Designing a minibinder for a Pseudomonas SGNH domain-containing protein

The surface that the binder covers on this Pseudomonas SGNH domain-containing protein comprises an exposed strand, the loops beside it and a largely nonpolar patch formed mainly by helices. The 64-residue binder pairs its first strand with the target strand and lays its helix across the patch. Nothing here is measured: every structure and every effect on binding is a prediction.

Target sequence: MKFNQMVRGELSNYDTVVLGASWHAYVRDPSFESDFRQTLRQLTEAGKTVVIALRAPGFMGYDRECSKKSIKIPFMSCEKQTSYTDKGDYAANKLVGKIALEYPRTSIFGLRDLICRNGTCSAYLNGSPLYYDEGHLSIPGSEMLGAEALRTKVLPLGLLEILSRSGEPIAKISNE

Starting binder: STVSLLLIFYSFDDDDDLNALLELIAFLEEVFELKAADDDDEVEFKVISIDEDDDATPIKIKRR

Structure prediction before any mutation:
């Protein structure tokens, strides 16, 4: 994972950079760790705030039609008929997370943080489906998660800083 | 005021990468569009996709 001249030209115009990938595909490359560390070093030494975006999880057994079926079946729980899956991303997400912690102003974010709350993960938000199929959010589902993230402030500090620049400090001082 | 965000997405040329990119774009656009509506701020958001050969392509995302 390296920057070419076009990307380097764009970097001067942006203070915050989100890096996204299906990380499981990249961690198999023997050069991945070295290249990823070089990328993070270059960005953070240039003063950028970096957010590493992880893939959303999946739900095995998810049925897009379940909400309609549940109206006719009083004890049916659409959430209980699904099984959370990391879609094979666990090891890759753990590795990129470990590396990201080595760098200043670098954080990890995944839509998992909005989908899994209080130790429970659901393919639904307030009764509305988030997914198109077992492994993919729908566009409306992604938009609902965006509204939820803004409402709850479940976002990495780097993104919250952008949202707060209109006059309020992002950093909160912990009182002991 | 205007704040700006650069999304760099590394893709292998397959459907899972495209879906992951589109999900993330939809999420980020909604967050920043709602914020801009609330606070009279402008947020500029650019997307660059980098393929498996490290060739970078700007992505022009059409609105919803």
């Amino acid at each position: 994972m390296k920057f070419n001249q076009m990307v380097r030209g764009e970097l001067s115009n942006y203070d915050t950079v989100v890096l996204g990938a299906s990380w499981h595909a990249y961690v198999r490359d023997p050069s991945f760790e070295s290249d990823f560390r070089q990328t993070l070093r270059q960005l953070t030494e240039a003063g950028k705030t970096v957010v590493i975006a992880l893939r959303a999880p999946g739900f095995m057994g998810y049925d897009r039609e379940c909400s309609k079926k549940s109206i006719k079946i009083p004890f049916m729980s659409c959430e209980k008929q699904t099984s959370y899956t990391d879609k094979g991303d666990y090891a890759a997400n753990k590795l990129v997370g470990k590396i990201a912690l080595e760098y200043p102003r670098t954080s990890i974010f995944g839509l998992r943080d909005l989908i899994c709350r209080n130790g429970t993960c659901s393919a639904y938000l307030n009764g509305s489906p988030l997914y198109y199929d077992e492994g993919h959010l729908s566009i409306p589902g992604s938009e609902m998660l965006g509204a939820e993230a803004l409402r709850t402030k479940v976002l990495p500090l780097g993104l919250l800083e952008i949202l707060s620049r209109s006059g309020e400090p992002i950093a909160k001082i912990s009182n002991e | 005021s205007t704040v700006s965000l650069l999304l760099i997405f590394y893709s292998f040329d397959d459907d899972d990468d495209l879906n992951a990119l589109l999900e993330l774009i939809a999420f980020l656009e909604e967050v920043f569009e709602l914020k801009a509506a609330d606070d009279d701020d402008e947020v500029e958001f650019k997307v660059i996709s980098i393929d498996e050969d490290d060739d970078a392509t700007p992505i022009k995302i059409k609105r919803r």

Each step makes one or two replacements in the running best, which is initially the starting binder. Only an improvement is carried forward.

Step 1. With F9→L and F32→M, the predicted interaction with the target suffers severely. Binder F9, in the first strand, lies against target G20 and A21, while F32, in the helix, meets target I162 and L163. Both replacements remain nonpolar but give up a flat ring. The variant has no reliable placement on the target, and the loss cannot be assigned to either replacement.

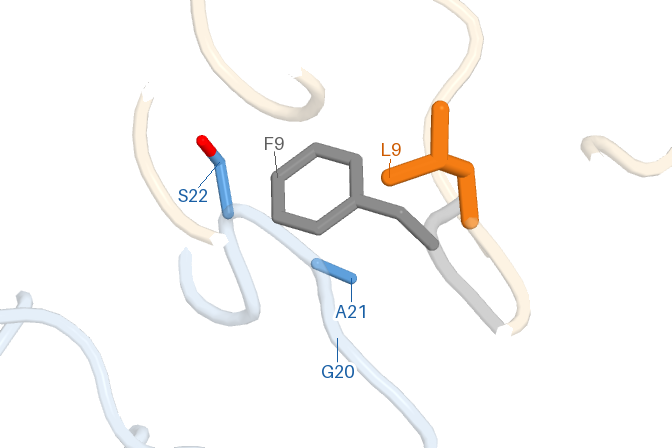
F9→L near target G20, A21 and S22, with the old side chain in gray, the new one in orange and target residues in blue. Here and below, any dashes link polar atoms that lie close in one sampled model; the text counts only contacts that most of the models share.

Step 2. For S4→K, modelled binding holds steady versus the running best. Binder S4, early in the first strand, hydrogen-bonds to the backbone of target N13 and touches target Y14. Lysine keeps only the Y14 contact, while binder R63 gains a salt bridge to target E143. The serine's hydrogen bond appears dispensable in this setting.

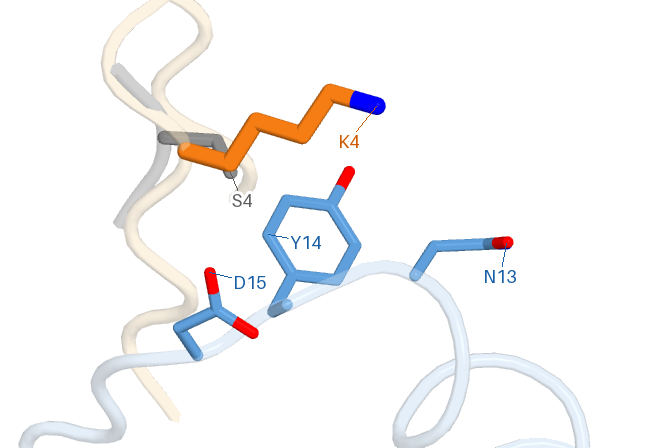
S4→K beside target N13, Y14 and D15.

Step 3. The binder carrying F27→V and V31→E is predicted to bind far more weakly than the running best. In the helix, F27 sits among target F109, L111, L114, L145, G146, A149 and L155, and V31 touches target G146 and L163. No dependable complex emerges for the variant. Shrinking the ring probably leaves a cavity, and glutamate brings charge to a nonpolar surface; either could be responsible.

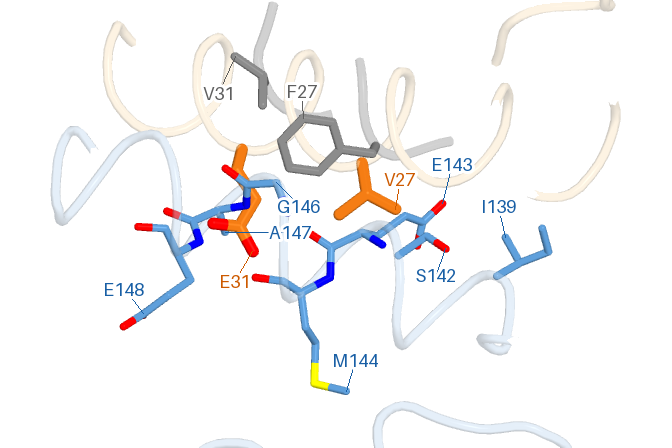
F27→V and V31→E, with the variant laid onto the earlier design's pose, near target I139, S142, E143, G146 and A147.

Step 4. Consider Y10→R with D54→W. Relative to the running best, predicted affinity is lowered. At binder position 10, in the first strand, arginine retains the backbone pairing with target G20 and the contact with target Y26, but loses target M1. In the third strand, tryptophan forfeits the backbone hydrogen bond of D54 to target N4 and finds no lasting partner. Both sites lose something, so the cause remains open.

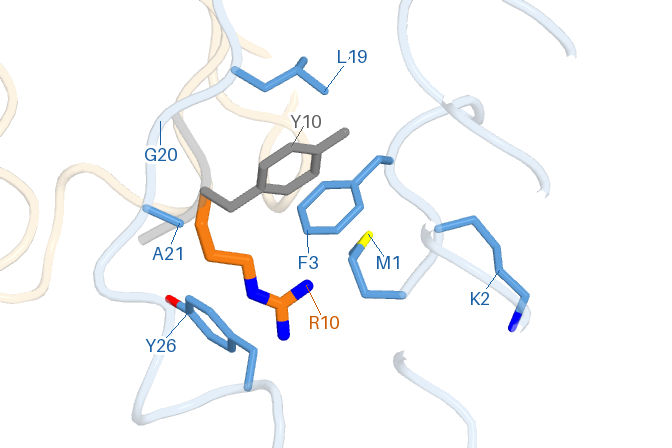
Y10→R amid target M1, F3, G20 and Y26.

Step 5. Y10→F neither helps nor hurts computed binding. Phenylalanine preserves the tyrosine's contacts with target M1 and Y26 and its backbone pairing with target G20, and it also reaches target F3. The hydroxyl therefore seems to contribute little that the ring alone cannot supply.

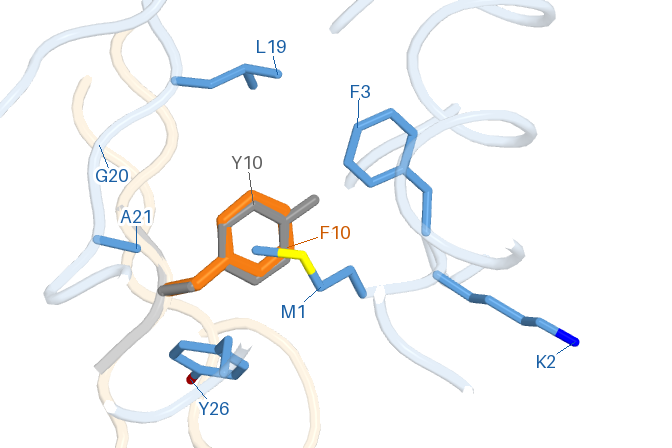
Y10→F amid target M1, F3, G20 and Y26.

Step 6. With F9→V, the modelled interaction suffers. Valine makes backbone hydrogen bonds to target V18 and G20, but the ring's packing against target G20 and A21 is gone. The binder shifts, and its V3, L5 and I8 lose contact with target I162, V18 and F3, respectively. Although valine generally suits strands, a large ring may be needed to cover these small target residues and hold the strand in position.

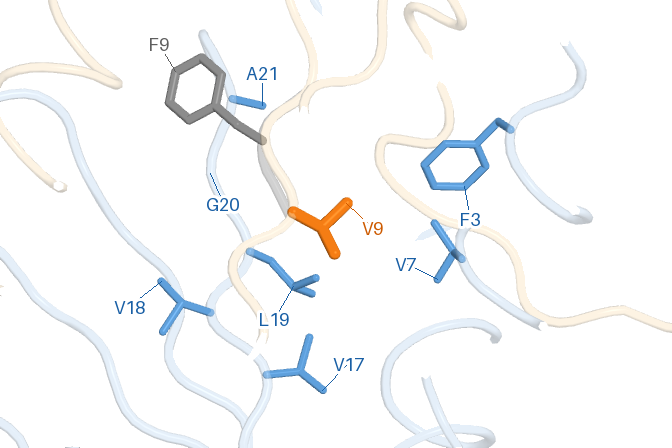
F9→V along target V18, L19, G20 and A21.

Step 7. For S4→G, predicted binding deteriorates versus the running best. Glycine loses the hydrogen bond to target N13 and only grazes target Y14. The backbone bonds from binder S11 to target Y26 and from binder D54 to target N4 also disappear. Since lysine manages without the N13 bond, reduced packing and a more flexible strand are likelier explanations.

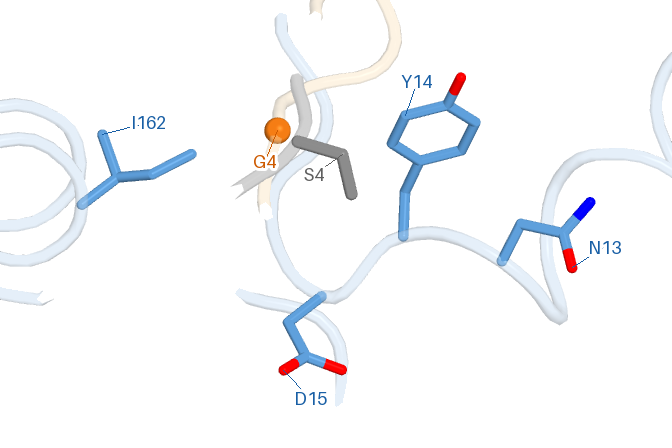
S4→G near target N13, Y14, D15 and I162.

Step 8. The binder with Y10→L and L34→T is expected to bind more weakly than the running best. Leucine at position 10 gives up target M1, keeps Y26 and the G20 pairing, and adds A21 and W23. In the helix, the smaller, more polar threonine keeps target L150 but loses A147. The cost may come from the missing ring, the thinner helix packing or both.

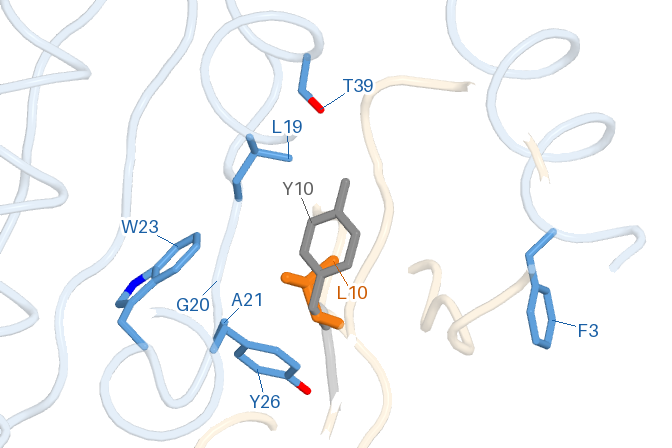
Y10→L among target G20, A21, W23 and Y26.

Step 9. Consider S4→A with L7→G. The computed affinity is lowered. Alanine still touches target Y14, without the bond to N13. In the middle of the first strand, L7 rests on target V18, which glycine hardly reaches. The binder moves, and its F9 leaves target G20 and A21. Glycine plausibly costs both packing and strand rigidity, though its effect is not separated from that of alanine.

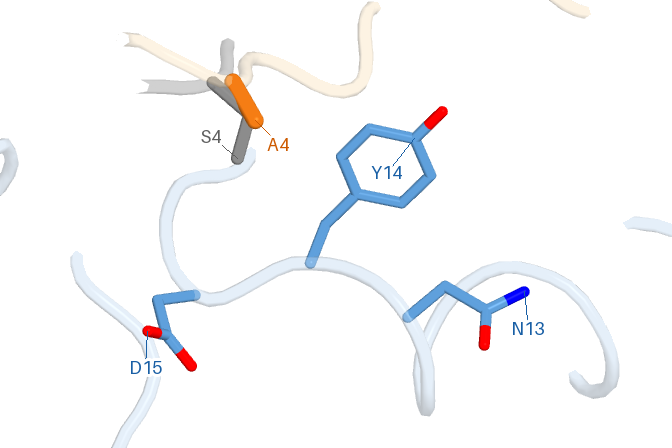
S4→A beside target N13, Y14 and D15.

Step 10. S4→D hurts predicted binding. Like lysine, aspartate keeps target Y14 and loses the N13 bond, so the local contacts do not explain their different outcomes. Farther away, binder S11 and F12 release target Y26, and binder D54 releases target N4. A negative charge near target D15 may be unfavorable, as may aspartate's low preference for strands.

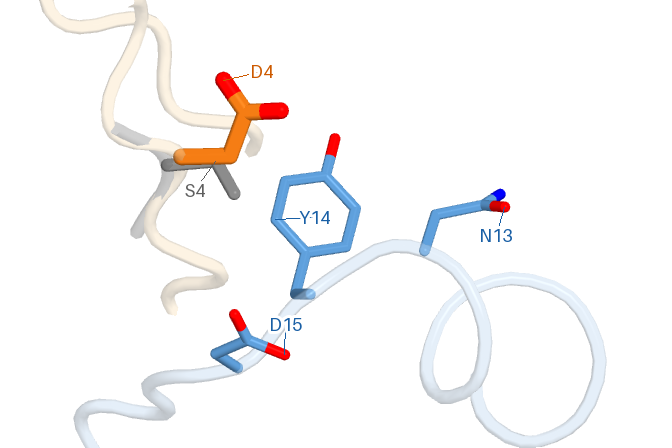
S4→D beside target N13, Y14 and D15.

Step 11. With V3→S, the predicted interaction suffers. Binder V3, at the start of the first strand, lies against target I162 and R165, whereas serine scarcely meets either. Binder I8 also loses target F3, and binder S11 and F12 lose target Y26. A branched, nonpolar side chain probably secures this end of the strand better than a small polar one.

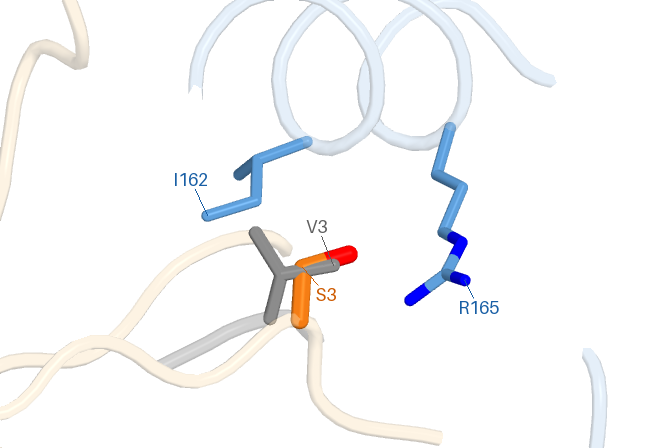
V3→S facing target I162 and R165.

Step 12. For F9→A with A26→L, modelled binding deteriorates. Alanine at position 9 only brushes target G20. In the helix, leucine keeps the contact of A26 with target I139 and adds S142. The binder shifts, and its V3, L5 and I8 lose the same partners as in step 6. That resemblance points toward the missing ring, but leucine's own effect is unknown.

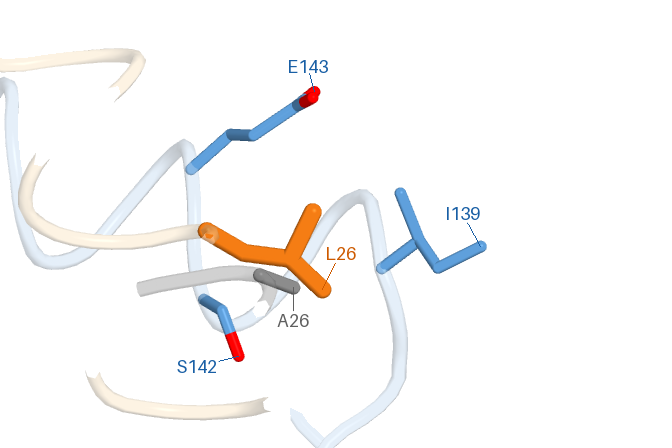
A26→L against target I139, S142 and E143.

Step 13. The F12→K binder is predicted to bind more strongly than the running best, and it takes that place. In the loop after the first strand, F12 rests on target A25 and Y26. Lysine keeps both contacts and adds a hydrogen bond to the A25 backbone. Binder D54 also gains a contact with target K2 and a bond to its backbone. Lysine probably suits this site because its hydrocarbon stem can pack while its amino group donates a hydrogen bond.

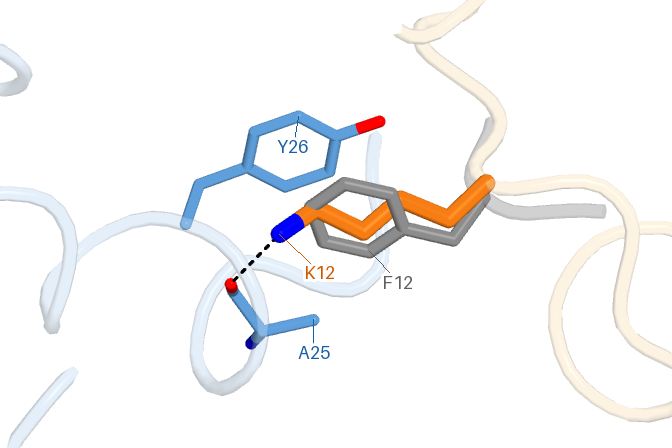
F12→K beside target A25 and Y26.

Step 14. Consider D17→L with D54→Y, made in the design that now carries K12. Predicted affinity is sharply lowered. Binder D17, early in the helix, hydrogen-bonds to target S22, which a leucine side chain cannot do. Tyrosine puts a bulky ring where D54 bonds to target K2 and N4. The variant cannot be placed with confidence, so its contacts and the share of each replacement are unknown.

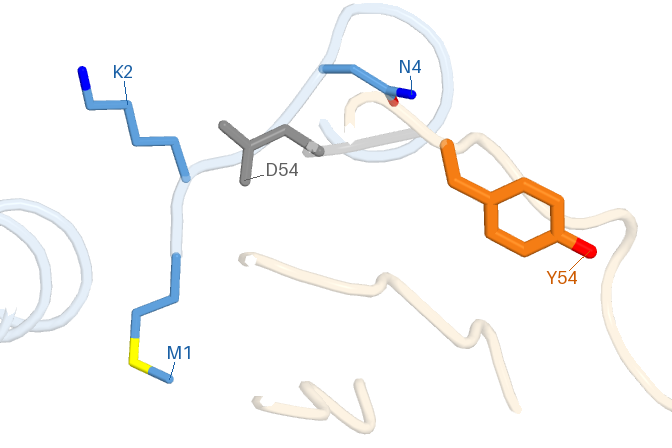
D54→Y, with the variant laid onto the earlier design's pose, near target M1, K2 and N4.

Step 15. D54→G neither helps nor hurts modelled binding. Glycine loses the interactions with target K2 but keeps the backbone hydrogen bond to target N4. Binder L5 also loses target T16, and binder E44 loses target Y14, with no evident penalty. The aspartate side chain thus appears not to be essential.

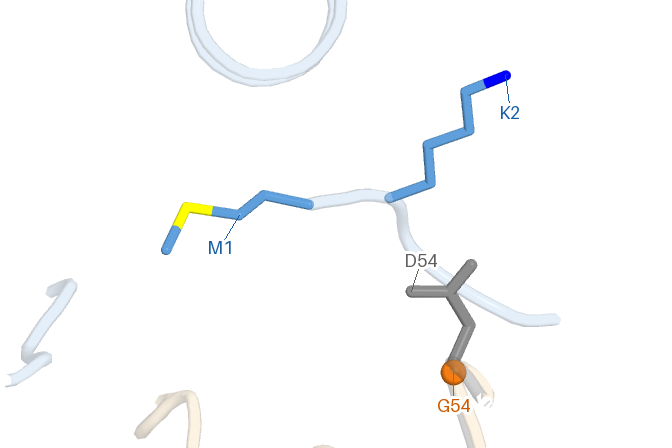
D54→G near target M1 and K2.

Step 16. With D54→A, the computed interaction suffers. Alanine holds no persistent contact with the target, losing the N4 backbone bond as well as K2. Tryptophan loses the N4 bond too, whereas glycine keeps it. Aspartate and glycine both tolerate backbone conformations that most residues disfavor, so local backbone shape may matter more here than side-chain size.

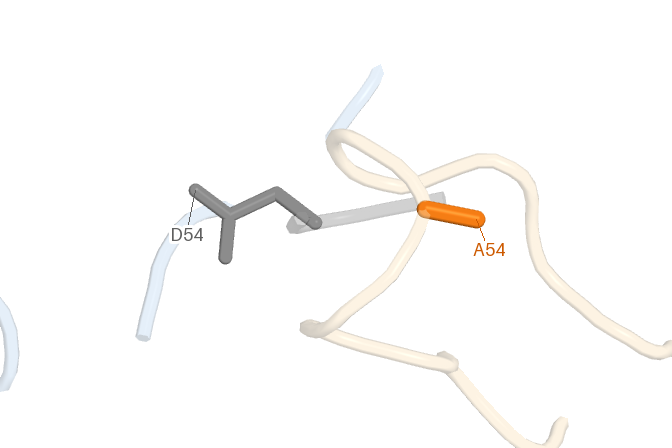
D54→A, with the old binder laid onto the new pose and no target residue close enough to be drawn.

Step 17. For K46→R, predicted binding holds steady. Binder K46, in the second strand, forms a salt bridge with target E10 and lies against both E10 and Y14. Arginine retains the bridge and the Y14 contact, suggesting that either long, positive side chain serves.

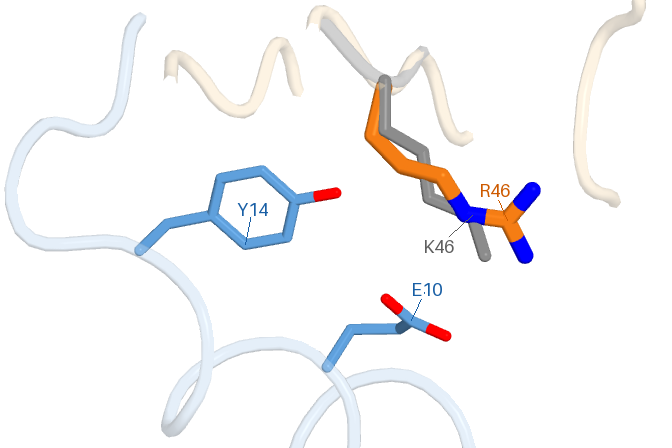
K46→R with target E10 and Y14.

Step 18. The binder with V31→L and D55→N is predicted to bind more strongly than the running best, and both replacements are kept. In the helix, leucine retains the valine's contacts with target G146 and L163 and extends to A149, L150 and L155. Binder F27 gives up target L155, and binder E23 no longer packs against target H136. Position 55, in the third strand, only skims target N4 before and after. Fuller packing by leucine is the likelier source of the gain, although the two replacements are not tested separately.

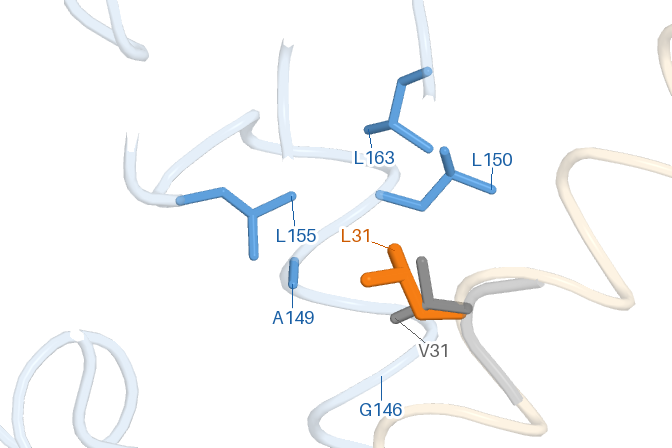
V31→L among target G146, A149, L150, L155 and L163.

The best design overall carries F12→K, V31→L and D55→N. It is predicted to bind far better than the starting binder, and its interface is modelled with confidence.

Final binder: STVSLLLIFYSKDDDDDLNALLELIAFLEELFELKAADDDDEVEFKVISIDEDDNATPIKIKRR

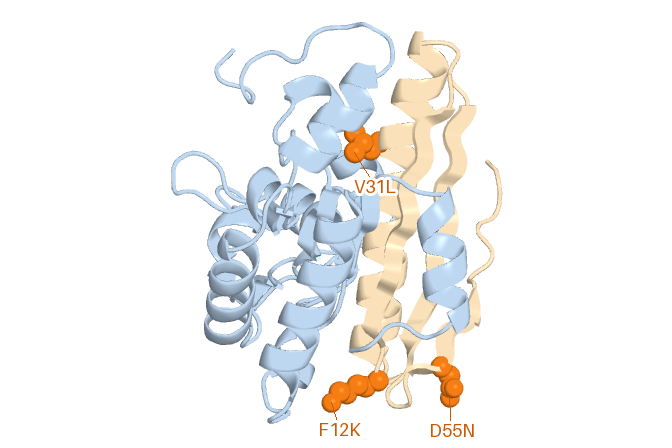
The whole final complex, with the target in pale blue, the binder in pale orange and the side chains that differ from the start as orange spheres.

Along the target strand, the predictions favor backbone pairing of binder positions 6, 8 and 10 with target T16, V18 and G20, supported by nonpolar side chains. They favor valine at 3, phenylalanine at 9 and either aromatic residue tried at 10. Position 4 accepts serine or lysine, and lysine at 12 both packs and bonds to target A25.

On the helical patch, the favored design has F27, L31, F32 and L34 covering nonpolar target residues, although evidence for each comes only from paired replacements. Around these, it keeps D17 bonded to target S22, a positive residue at 46 opposite target E10, and a residue at 54, aspartate or glycine, that preserves the backbone bond to target N4.

The predictions disfavor serine at 3, glycine or aspartate at 4, a smaller side chain at 9 and alanine at 54. Less certainly, they also argue against glycine at 7, bulky rings at 54, and shrinking or charging the nonpolar face of the helix.